# A Nanobody Against a Legumin Type B-like Protein: Side Chains at a Mostly Greasy Interface

The target is a legumin type B-like protein from Pentapetalae, and the sequence shown may be a single domain of it. Both chains are numbered sequentially from their first residue, without an antibody numbering scheme.

Target sequence: METDLSPKLAKKVYGGDGGAYYAWCPEELPMLRQGNIGAAKLALEKNGFALPRYSDSAKVAYVLQGSGVAGVVLPEKEEKVVAIKKGDAIALPFGVVTWWYNKEDTELVVLFLGDTKTGHKAGSFTDFYLTGSNGIWRCARY

Starting nanobody sequence: DVQLQASGGGSVQAGGSLRLSCVASQNISSFDAMGWYRQVPGSQRERVALILMNQLFYAGSVEGRFTISRDNAKNSIYLQMNNLKPEDSAVYYCRALGANSYWGQGTQVTVSS

The two are predicted to dock like this:
């Protein structure tokens, strides 16, 4: 089967009242699988909160739009909370827990790009919630 | 099922103080966020103060006057409201976010000019 190189929009994976999480899937973009590249984005409306989660892949987070706050918890370290704005990048190594919050009126959009070689599925991130959820991104307006 | 019970409302003159309390039916350390909202009839509920993961956030209209706090031993959060203004009059609700979003019953705050 010939590889489809057409550009694709990210598909909504999870959503809630406060925002949504989107991913580019290797089923529609086979080169992600071949290259072991994960790609996803988070969009949070005003007062949107993405609950704490952990990923099977290391990523760079890049702020495409808006501003907000990110919490980052490295293994065996205390939480570090940082302000983020359009153009900022954050390295998210394997084993990091993150949460994201938008207290501003402008929608916060964060792009995630990462290496899926150590992940469960090539070309795809597998994320887990610390609150006992089944790994679904949860967004709430808070 | 989680139950939240808010109390401490009342009537006060402008410039006065009130302290709201919210008691949860379970261990509050299990919630990712807890906070206070308020609502004036005919309007949407608005966020007043929030403890999110361990960070405090305040609406601009109350910053410097209100303080949210938490006491894990009493399964409670509090809202200390100082220098109250007539525009602070509203029904105040506590909220918790964990596996689900839970709301308490309201407590009325009335500030006279």
């Amino acid at each position: 089967m010939e590889t489809d190189l057409s550009p694709k929009l990210a598909k909504k994976v999870y959503g809630g009242d406060g925002g949504a999480y989107y991913a580019w899937c290797p089923e529609e973009l086979p080169m992600l699988r071949q290259g072991n590249i994960g790609a996803a984005k988070l969009a949070l409306e005003k007062n949107g909160f993405a609950l704490p989660r952990y990923s099977d892949s290391a990523k760079v987070a890049y702020v495409l739009q808006g501003s907000g706050v990110a919490g980052v918890v490295l293994p065996e370290k205390e939480e570090k909370v940082v302000a983020i704005k359009k153009g900022d990048a954050i390295a998210l190594p394997f084993g990091v827990v993150t949460w994201w919050y938008n207290k501003e009126d402008t929608e916060l959009v964060v792009l995630f790009l990462g290496d899926t070689k150590t992940g469960h599925k090539a070309g795809s991130f597998t994320d887990f919630y610390l609150t006992g959820s089944n790994g679904i991104w949860r967004c709430a307006r808070y | 099922d989680v139950q939240l019970q808010a109390s401490g409302g009342g009537s006060v003159q402008a410039g006065g103080s009130l302290r709201l309390s919210c008691v949860a039916s379970q261990n509050i350390s299990s919630f990712d966020a807890m906070g206070w909202y308020r609502q004036v009839p005919g309007s949407q509920r608005e966020r007043v103060a929030l403890i999110l993961m361990n960070q405090l956030f305040y609406a601009g209209s109350v910053e410097g006057r209100f303080t949210i706090s938490r006491d894990n031993a009493k399964n409670s959060i509090y809202l200390q409201m100082n220098n109250l203004k007539p525009e602070d009059s509203a029904v105040y609700y506590c909220r918790a976010l964990g596996a689900n979003s839970y709301w308490g019953q309201g407590t009325q705050v009335t500030v006279s000019s």

Structures and outcomes alike were computed, so every change in binding described here is a prediction, not a measurement.

## CDR2 and its neighbours

The first candidate carried two substitutions, Leu52→Arg in CDR2 and Gly98→Trp in CDR3. The starting nanobody had no reliable modelled placement on the target, so what Leu52 and Gly98 touched beforehand cannot be said. The predicted effect was negative, and the starting design remained the running best. The candidate had no dependable placement either, so contacts do not explain the result. One possibility is that a charged, bulky arginine and a large tryptophan were both harder to accommodate than the residues they replaced.

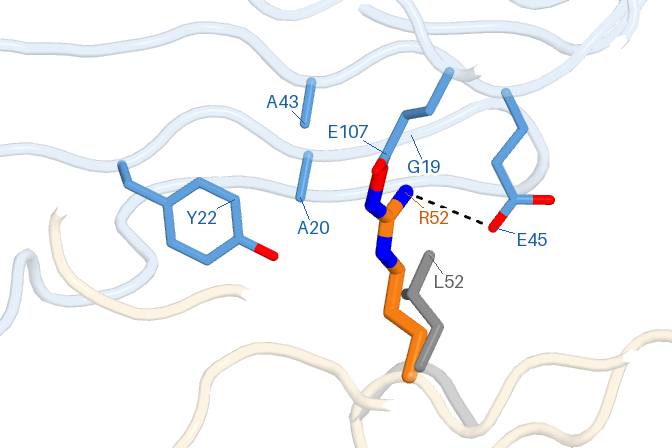
Close-up of Leu52→Arg, with the old side chain in gray, the new one in orange and target residues, including Tyr22, Glu45 and Glu107, in blue; the old binder is laid onto the new pose. The close-ups each come from a single predicted structure, whose polar contacts are dashed; a bond that most other predictions lack is treated as absent in the text.

The second candidate, also built on the starting design, combined Met34→Tyr in CDR1 with Phe57→Tyr in CDR2. Again, the old contacts were unknown. This pair was predicted to be advantageous, and the candidate became the running best. The binder's Tyr57 now lay against target Tyr101 and Lys103, while its Tyr34 made only marginal contact with target Tyr142. A tyrosine, part ring and part hydroxyl, is at least compatible with an aromatic and a lysine as neighbours. The comparison cannot say which substitution helped.

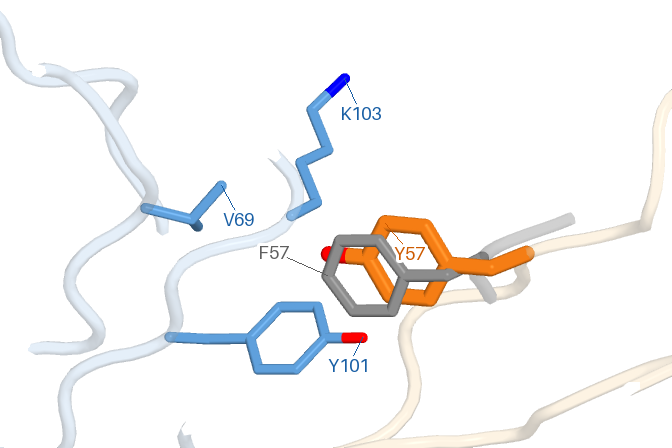
Close-up of Phe57→Tyr with target residues Val69, Tyr101 and Lys103.

The third candidate changed three residues at once: Leu52→Ile and Met53→Tyr in CDR2, and Leu97→Asp in CDR3. In the running best, Leu52 sat against target Phe49, Trp99 and Tyr101, and Met53 against target Phe49, Pro52 and Trp99. Leu97 covered target Phe49 and Tyr142, and its backbone hydrogen-bonded to Tyr142. The candidate scored far below the running best, which stayed in place. No reliable placement survived, so the new residues' contacts are unknown. Aspartate's negative charge probably suited the greasy surroundings of Leu97 poorly, but the three substitutions cannot be separated.

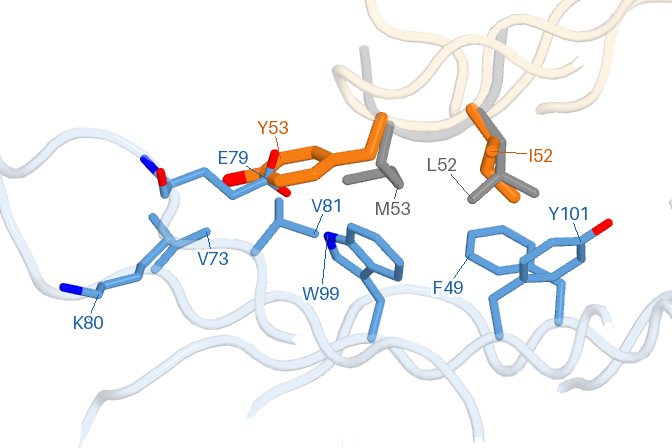
Close-up of Met53→Tyr and Leu52→Ile near target residues Phe49, Trp99 and Tyr101, with the variant laid onto the earlier design's pose.

## Position 99 and the target's 129–135 segment

Next came Tyr57→Phe, which restored the starting residue in CDR2, together with Ala99→Trp in CDR3. Tyr57 had rested on target Tyr101 and Lys103, and the backbone of Ala99 had hydrogen-bonded to target Arg138. The predicted effect was strongly positive, and this candidate became the running best. The binder shifted on the target. Its Phe57 now lay against target Trp99 and Tyr101, and its new Trp99 against target Tyr129, Gly132, Asn134 and Gly135. Elsewhere, the binder's Asp32 side chain gained a hydrogen bond to the backbone of target Thr131, Tyr37 gained one to target Asp17, and Arg47 gained one to the backbone of target Asn47. Phenylalanine, which has no hydroxyl, is a natural partner for two aromatic residues. Even so, the gain belonged to the pair and the new placement together.

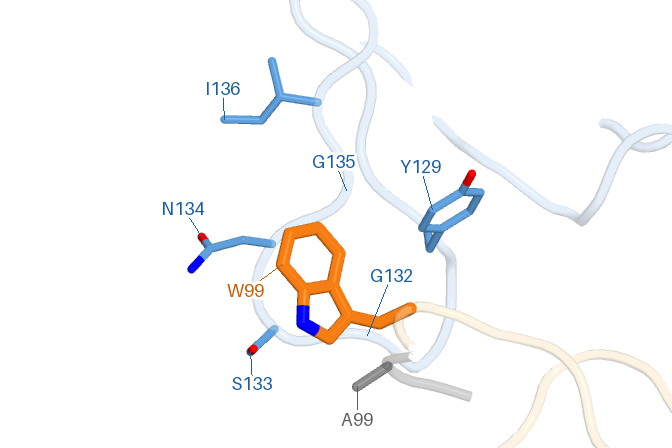
Close-up of Ala99→Trp with target residues Tyr129, Gly132, Asn134 and Gly135, the old binder laid onto the new pose.

The following candidate combined Asp32→Leu in CDR1, Met53→Arg in CDR2 and Trp99→Ala in CDR3. In the running best, Asp32 hydrogen-bonded to target Thr131 and also touched Pro52. Met53 lay against target Pro52, Val73, Trp99 and Leu130, and the binder's Trp99 covered the 129–135 segment. Together the three were predicted to be badly damaging, and the running best was kept. The binder's Leu32 gained greasy contacts with target Phe49 and Leu51, and Arg53 formed a salt bridge with target Glu79, while Ala99 made only slight contact with the target. The binder also moved, losing the hydrogen bond from Tyr37 to target Asp17. A likely contributor is that leucine, having no polar side-chain group, could not replace aspartate's hydrogen bonds to Thr131. The new salt bridge evidently did not make up the loss.

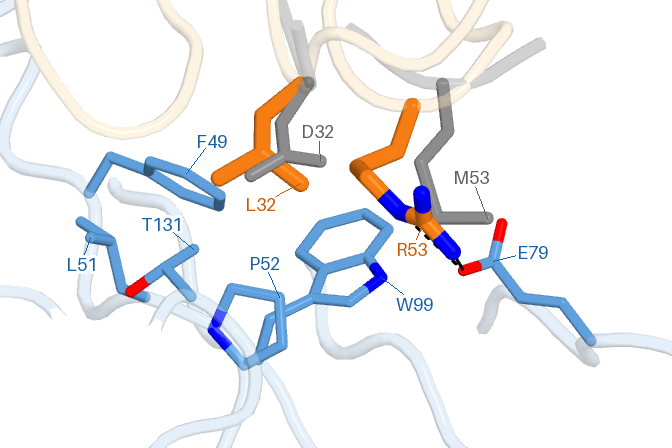
Close-up of Asp32→Leu and Met53→Arg with target residues Phe49, Pro52, Glu79, Trp99 and Thr131, the old binder laid onto the new pose.

Trp99→Ala appeared again in the next candidate, this time with Leu52→Ile. Leu52 was in contact with target Phe49, Pro52 and Trp99, and the binder's Trp99 with target Tyr129, Gly132, Asn134 and Gly135. This pair was predicted to be tolerated: it scored level with the running best, which did not change. Ile52 kept all of its predecessor's partners, as might be expected of a greasy side chain of the same size, and Ala99 still reached target Tyr129 and Asn134. The large tryptophan therefore seemed dispensable in this setting, which makes Asp32→Leu and Met53→Arg the likelier sources of the previous candidate's loss.

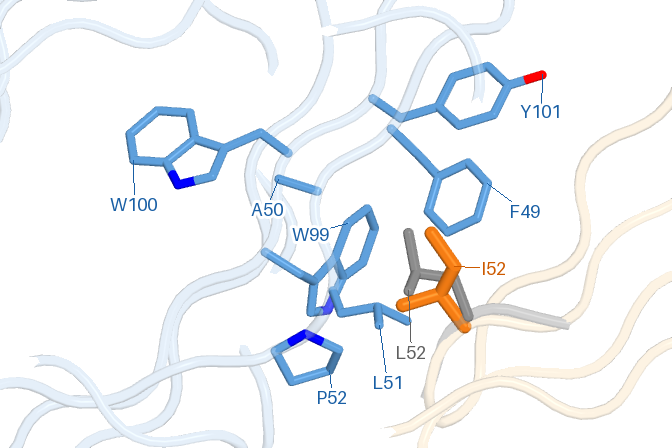
Close-up of Leu52→Ile with target residues Phe49, Pro52 and Trp99.

## Position 57, CDR1 and Leu97

The next candidate paired two CDR2 substitutions, Leu50→Val and Phe57→Leu. Leu50 had been lying against target Phe49 and Tyr101, and Phe57 against target Trp99 and Tyr101. The candidate scored far below the running best, which was retained. Val50 now touched target Tyr142 instead, and Leu57 kept only Tyr101. The placement shifted, and the hydrogen bonds from the binder's Asp32, Tyr37 and Arg47 to the target were lost. Both replacements removed bulk, and one removed an aromatic ring, so poorer filling of the surface is a reasonable inference.

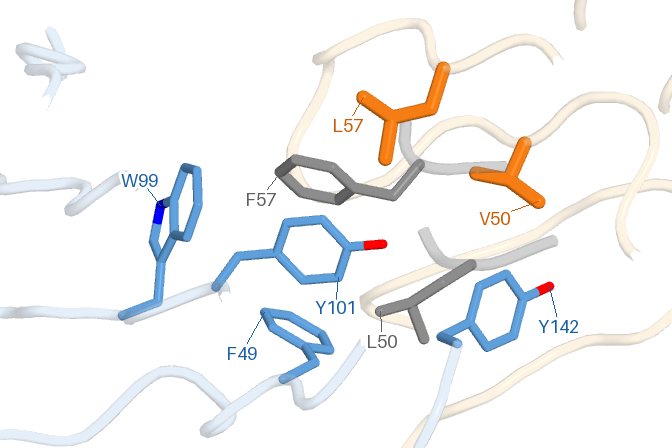
Close-up of Phe57→Leu and Leu50→Val with target residues Phe49, Trp99, Tyr101 and Tyr142.

Phe57→Leu then recurred with a different partner, Phe31→Leu in CDR1. Phe31 made only glancing contact with target Thr131, whereas Phe57 still sat on target Trp99 and Tyr101. The predicted effect was again strongly negative, and the running best stood. This time no trustworthy placement was found, so there are no new contacts to read. The loss of the aromatic ring at position 57 was common to both candidates and is a plausible cause, though neither tested it alone.

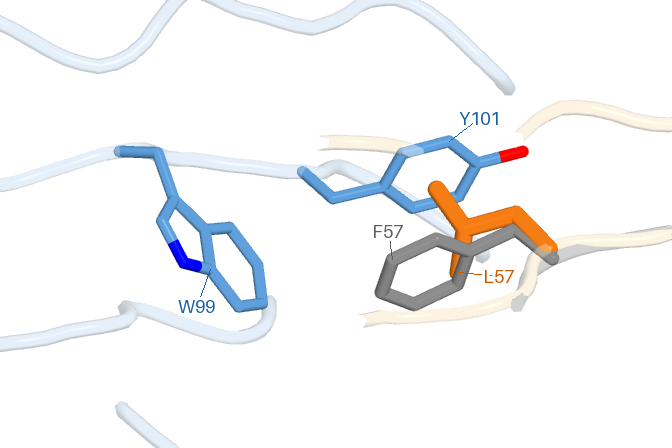
Close-up of Phe57→Leu with target residues Trp99 and Tyr101, the variant laid onto the earlier design's pose.

Another candidate joined Leu97→Tyr to Trp99→Ala, both in CDR3. Leu97 had only light contact with target Asp17, Phe49 and Leu51, while the binder's Trp99 lay along the 129–135 segment. The predicted change was negligible, and the running best was unchanged. Tyr97 settled more firmly against target Phe49 and Leu51, while Ala99 touched its surroundings only faintly. The larger aromatic side chain at position 97 may have offset the surface given up at position 99.

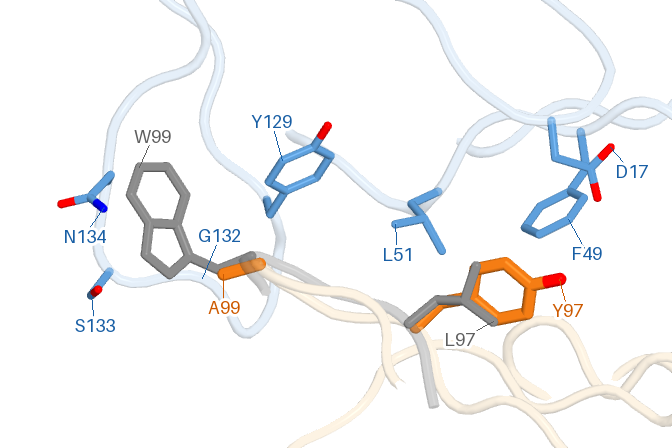
Close-up of Trp99→Ala and Leu97→Tyr with target residues Phe49, Leu51, Tyr129 and Gly132.

Ser29→Glu in CDR1 was then combined with Phe57→Pro in CDR2. Ser29 had no lasting contact with the target, and Phe57 held its place against target Trp99 and Tyr101. The pair was predicted to be severely damaging, and the running best was kept. The placement could not be trusted, so the new contacts are unknown. Proline is smaller than phenylalanine and has no aromatic ring, which makes position 57 the more probable source of trouble. The glutamate's share remains open.

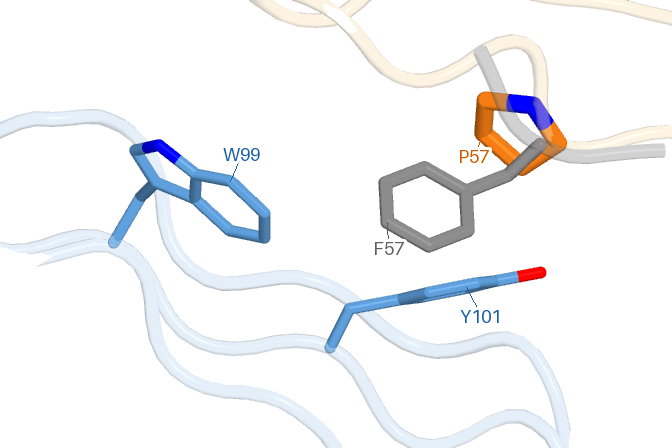
Close-up of Phe57→Pro with target residues Trp99 and Tyr101.

The next candidate left Phe57 alone and carried Ser29→Tyr and Leu97→His. Ser29 again had no lasting partner, and Leu97 lightly touched target Asp17, Phe49 and Leu51. It scored far below the running best, which stayed in place. Tyr29 found no steady contact either. His97 both touched and hydrogen-bonded to target Tyr142, but the binder had moved, and the hydrogen bonds from its Asp32 to the backbone of target Thr131 and from its Tyr37 to target Asp17 were gone. Histidine is more polar than leucine and may have been less at home beside Phe49 and Leu51.

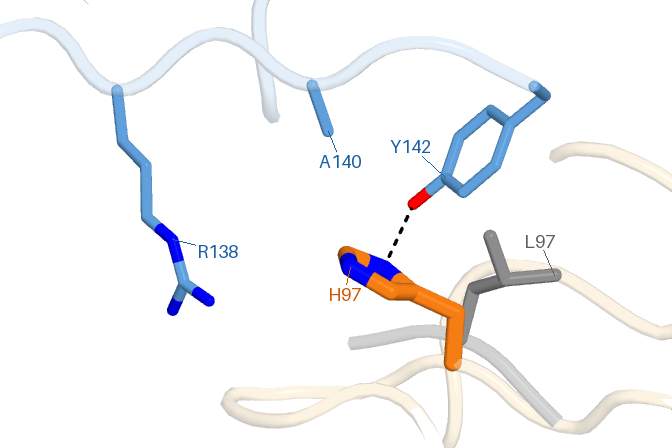
Close-up of Leu97→His with target residues Arg138, Ala140 and Tyr142, the old binder laid onto the new pose.

## The tip of CDR3

Three substitutions followed together: Leu56→Ile in CDR2, and Gly98→Ser and Trp99→Ala in CDR3. Leu56 had no steady contact with the target, Gly98 brushed target Leu51 and Tyr129, and the binder's Trp99 covered the 129–135 segment. The combination was predicted to be advantageous and became the running best. Ser98 now rested on target Thr131. Ala99 touched target Tyr129 and Gly132, and its backbone hydrogen-bonded to that of Thr131. Ile56 still had no steady partner. Some CDR2 contacts disappeared, including the hydrogen bond from Gln55 to target Glu79, so the gain was not simply a matter of more contact. Two small side chains may have let the loop's backbone come closer to Thr131, but no variant isolated any one of the three.

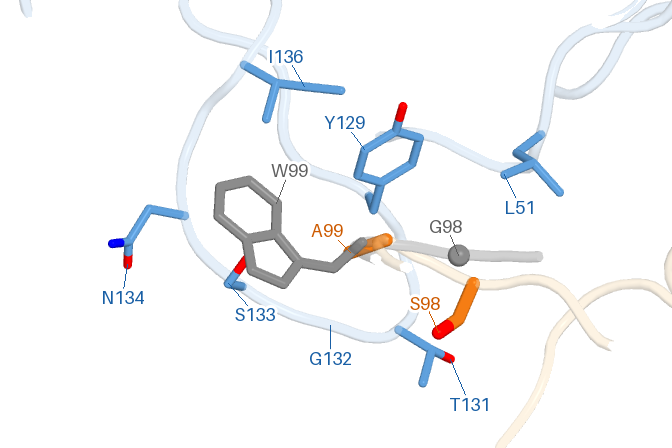
Close-up of Trp99→Ala and Gly98→Ser with target residues Tyr129, Thr131, Gly132 and Asn134.

On this new background, one candidate carried Met53→Leu and Leu97→Glu. Met53 lay against target Pro52, Trp99 and Leu130, and Leu97 against target Phe49 and Leu51. The predicted effect was neutral, and the running best did not change. Leu53 kept Pro52 and Trp99, and Glu97 kept Leu51. The binder's Asn54 and Gln55 gained contact with target Glu79, but the salt bridge from its Arg95 to target Asp17 was lost. These opposing changes may have balanced out.

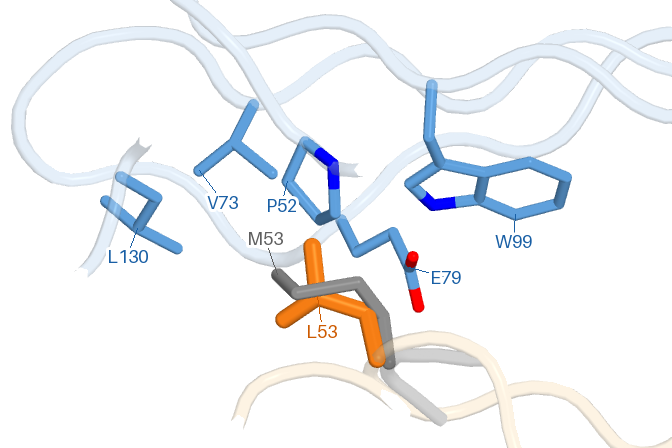
Close-up of Met53→Leu with target residues Pro52, Val73, Trp99 and Leu130.

## CDR2 against the target's Trp99

Leu52→Tyr and Phe57→Val came next, both in CDR2. Leu52 touched target Phe49 and Trp99, and Phe57 touched target Val69, Trp99 and Tyr101. The pair was predicted to be highly damaging, leaving the running best in place. With no dependable placement, nothing can be said of the new contacts. Tyrosine is bulkier and more polar than leucine, and valine is smaller than phenylalanine and lacks its ring, so either could have disturbed the fit.

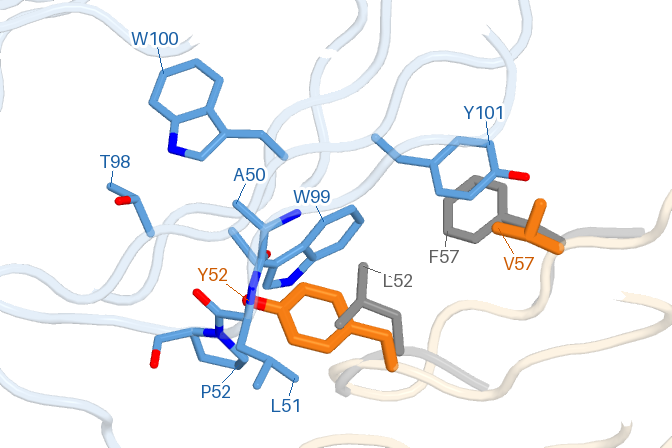
Close-up of Leu52→Tyr and Phe57→Val with target residues Pro52, Trp99 and Tyr101, the variant laid onto the earlier design's pose.

A further candidate put together Leu52→Glu, Phe57→Val and Leu97→Tyr. The old residues had the same partners as before: target Phe49 and Trp99 for Leu52, target Val69, Trp99 and Tyr101 for Phe57, and target Phe49 and Leu51 for Leu97. It, too, scored far below the running best, and its placement was unreliable. A negative charge at position 52, facing aromatic residues, is a plausible problem, as is the missing ring at position 57. Tyr97 had been tolerated earlier, on a different background, so it is a less obvious suspect.

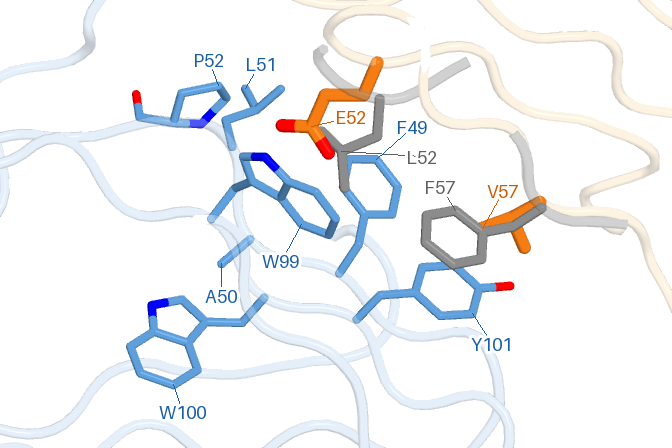
Close-up of Leu52→Glu and Phe57→Val with target residues Phe49, Trp99 and Tyr101, the variant laid onto the earlier design's pose.

The overall best was therefore the candidate that introduced Leu56→Ile, Gly98→Ser and Trp99→Ala. It differed from the starting design by Met34→Tyr, Leu56→Ile and Gly98→Ser, and was predicted to bind far better.

Final nanobody sequence: DVQLQASGGGSVQAGGSLRLSCVASQNISSFDAYGWYRQVPGSQRERVALILMNQIFYAGSVEGRFTISRDNAKNSIYLQMNNLKPEDSAVYYCRALSANSYWGQGTQVTVSS

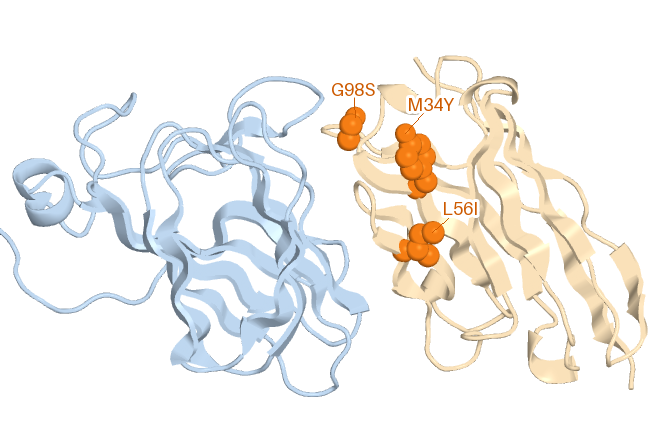
The whole final complex, with the target in pale blue, the binder in pale orange and the side chains that differ from the start as orange spheres.

## What this target wants from a binder

The predictions favor a greasy CDR2 set against the target's Phe49, Pro52, Val69, Trp99 and Tyr101. Position 57 appears to need an aromatic residue. Phenylalanine served in the best design and tyrosine in an earlier improved one, while every candidate with leucine, proline or valine there fell sharply, always alongside other substitutions. Position 52 favors leucine, with isoleucine tolerated in one pairing; arginine, tyrosine and glutamate appeared only in candidates that lost ground. At position 53, methionine or leucine looks suitable, while tyrosine and arginine came with large losses. Leu50 belongs to the same greasy patch, and its one replacement, valine, also came with a large loss.

Around this patch, polar groups have specific partners. Asp32 hydrogen-bonds to target Thr131, and the only candidate without it did much worse. Arg47 reaches the backbone of target Asn47, Asn54 hydrogen-bonds to target Glu79, and Arg95 pairs with target Asp17, although losing that salt bridge once carried no predicted cost.

CDR3 is harder to read. Small residues at positions 98 and 99 suit the best design, but tryptophan at 99 also appeared in a strong one. Position 97 accepted tyrosine or glutamate in some combinations, while aspartate and histidine came with large losses.

The predictions advise against giving up the aromatic ring at position 57, and against placing charge or extra bulk at position 52. Because the substitutions were always made in groups, these remain well-supported suspicions, not isolated effects.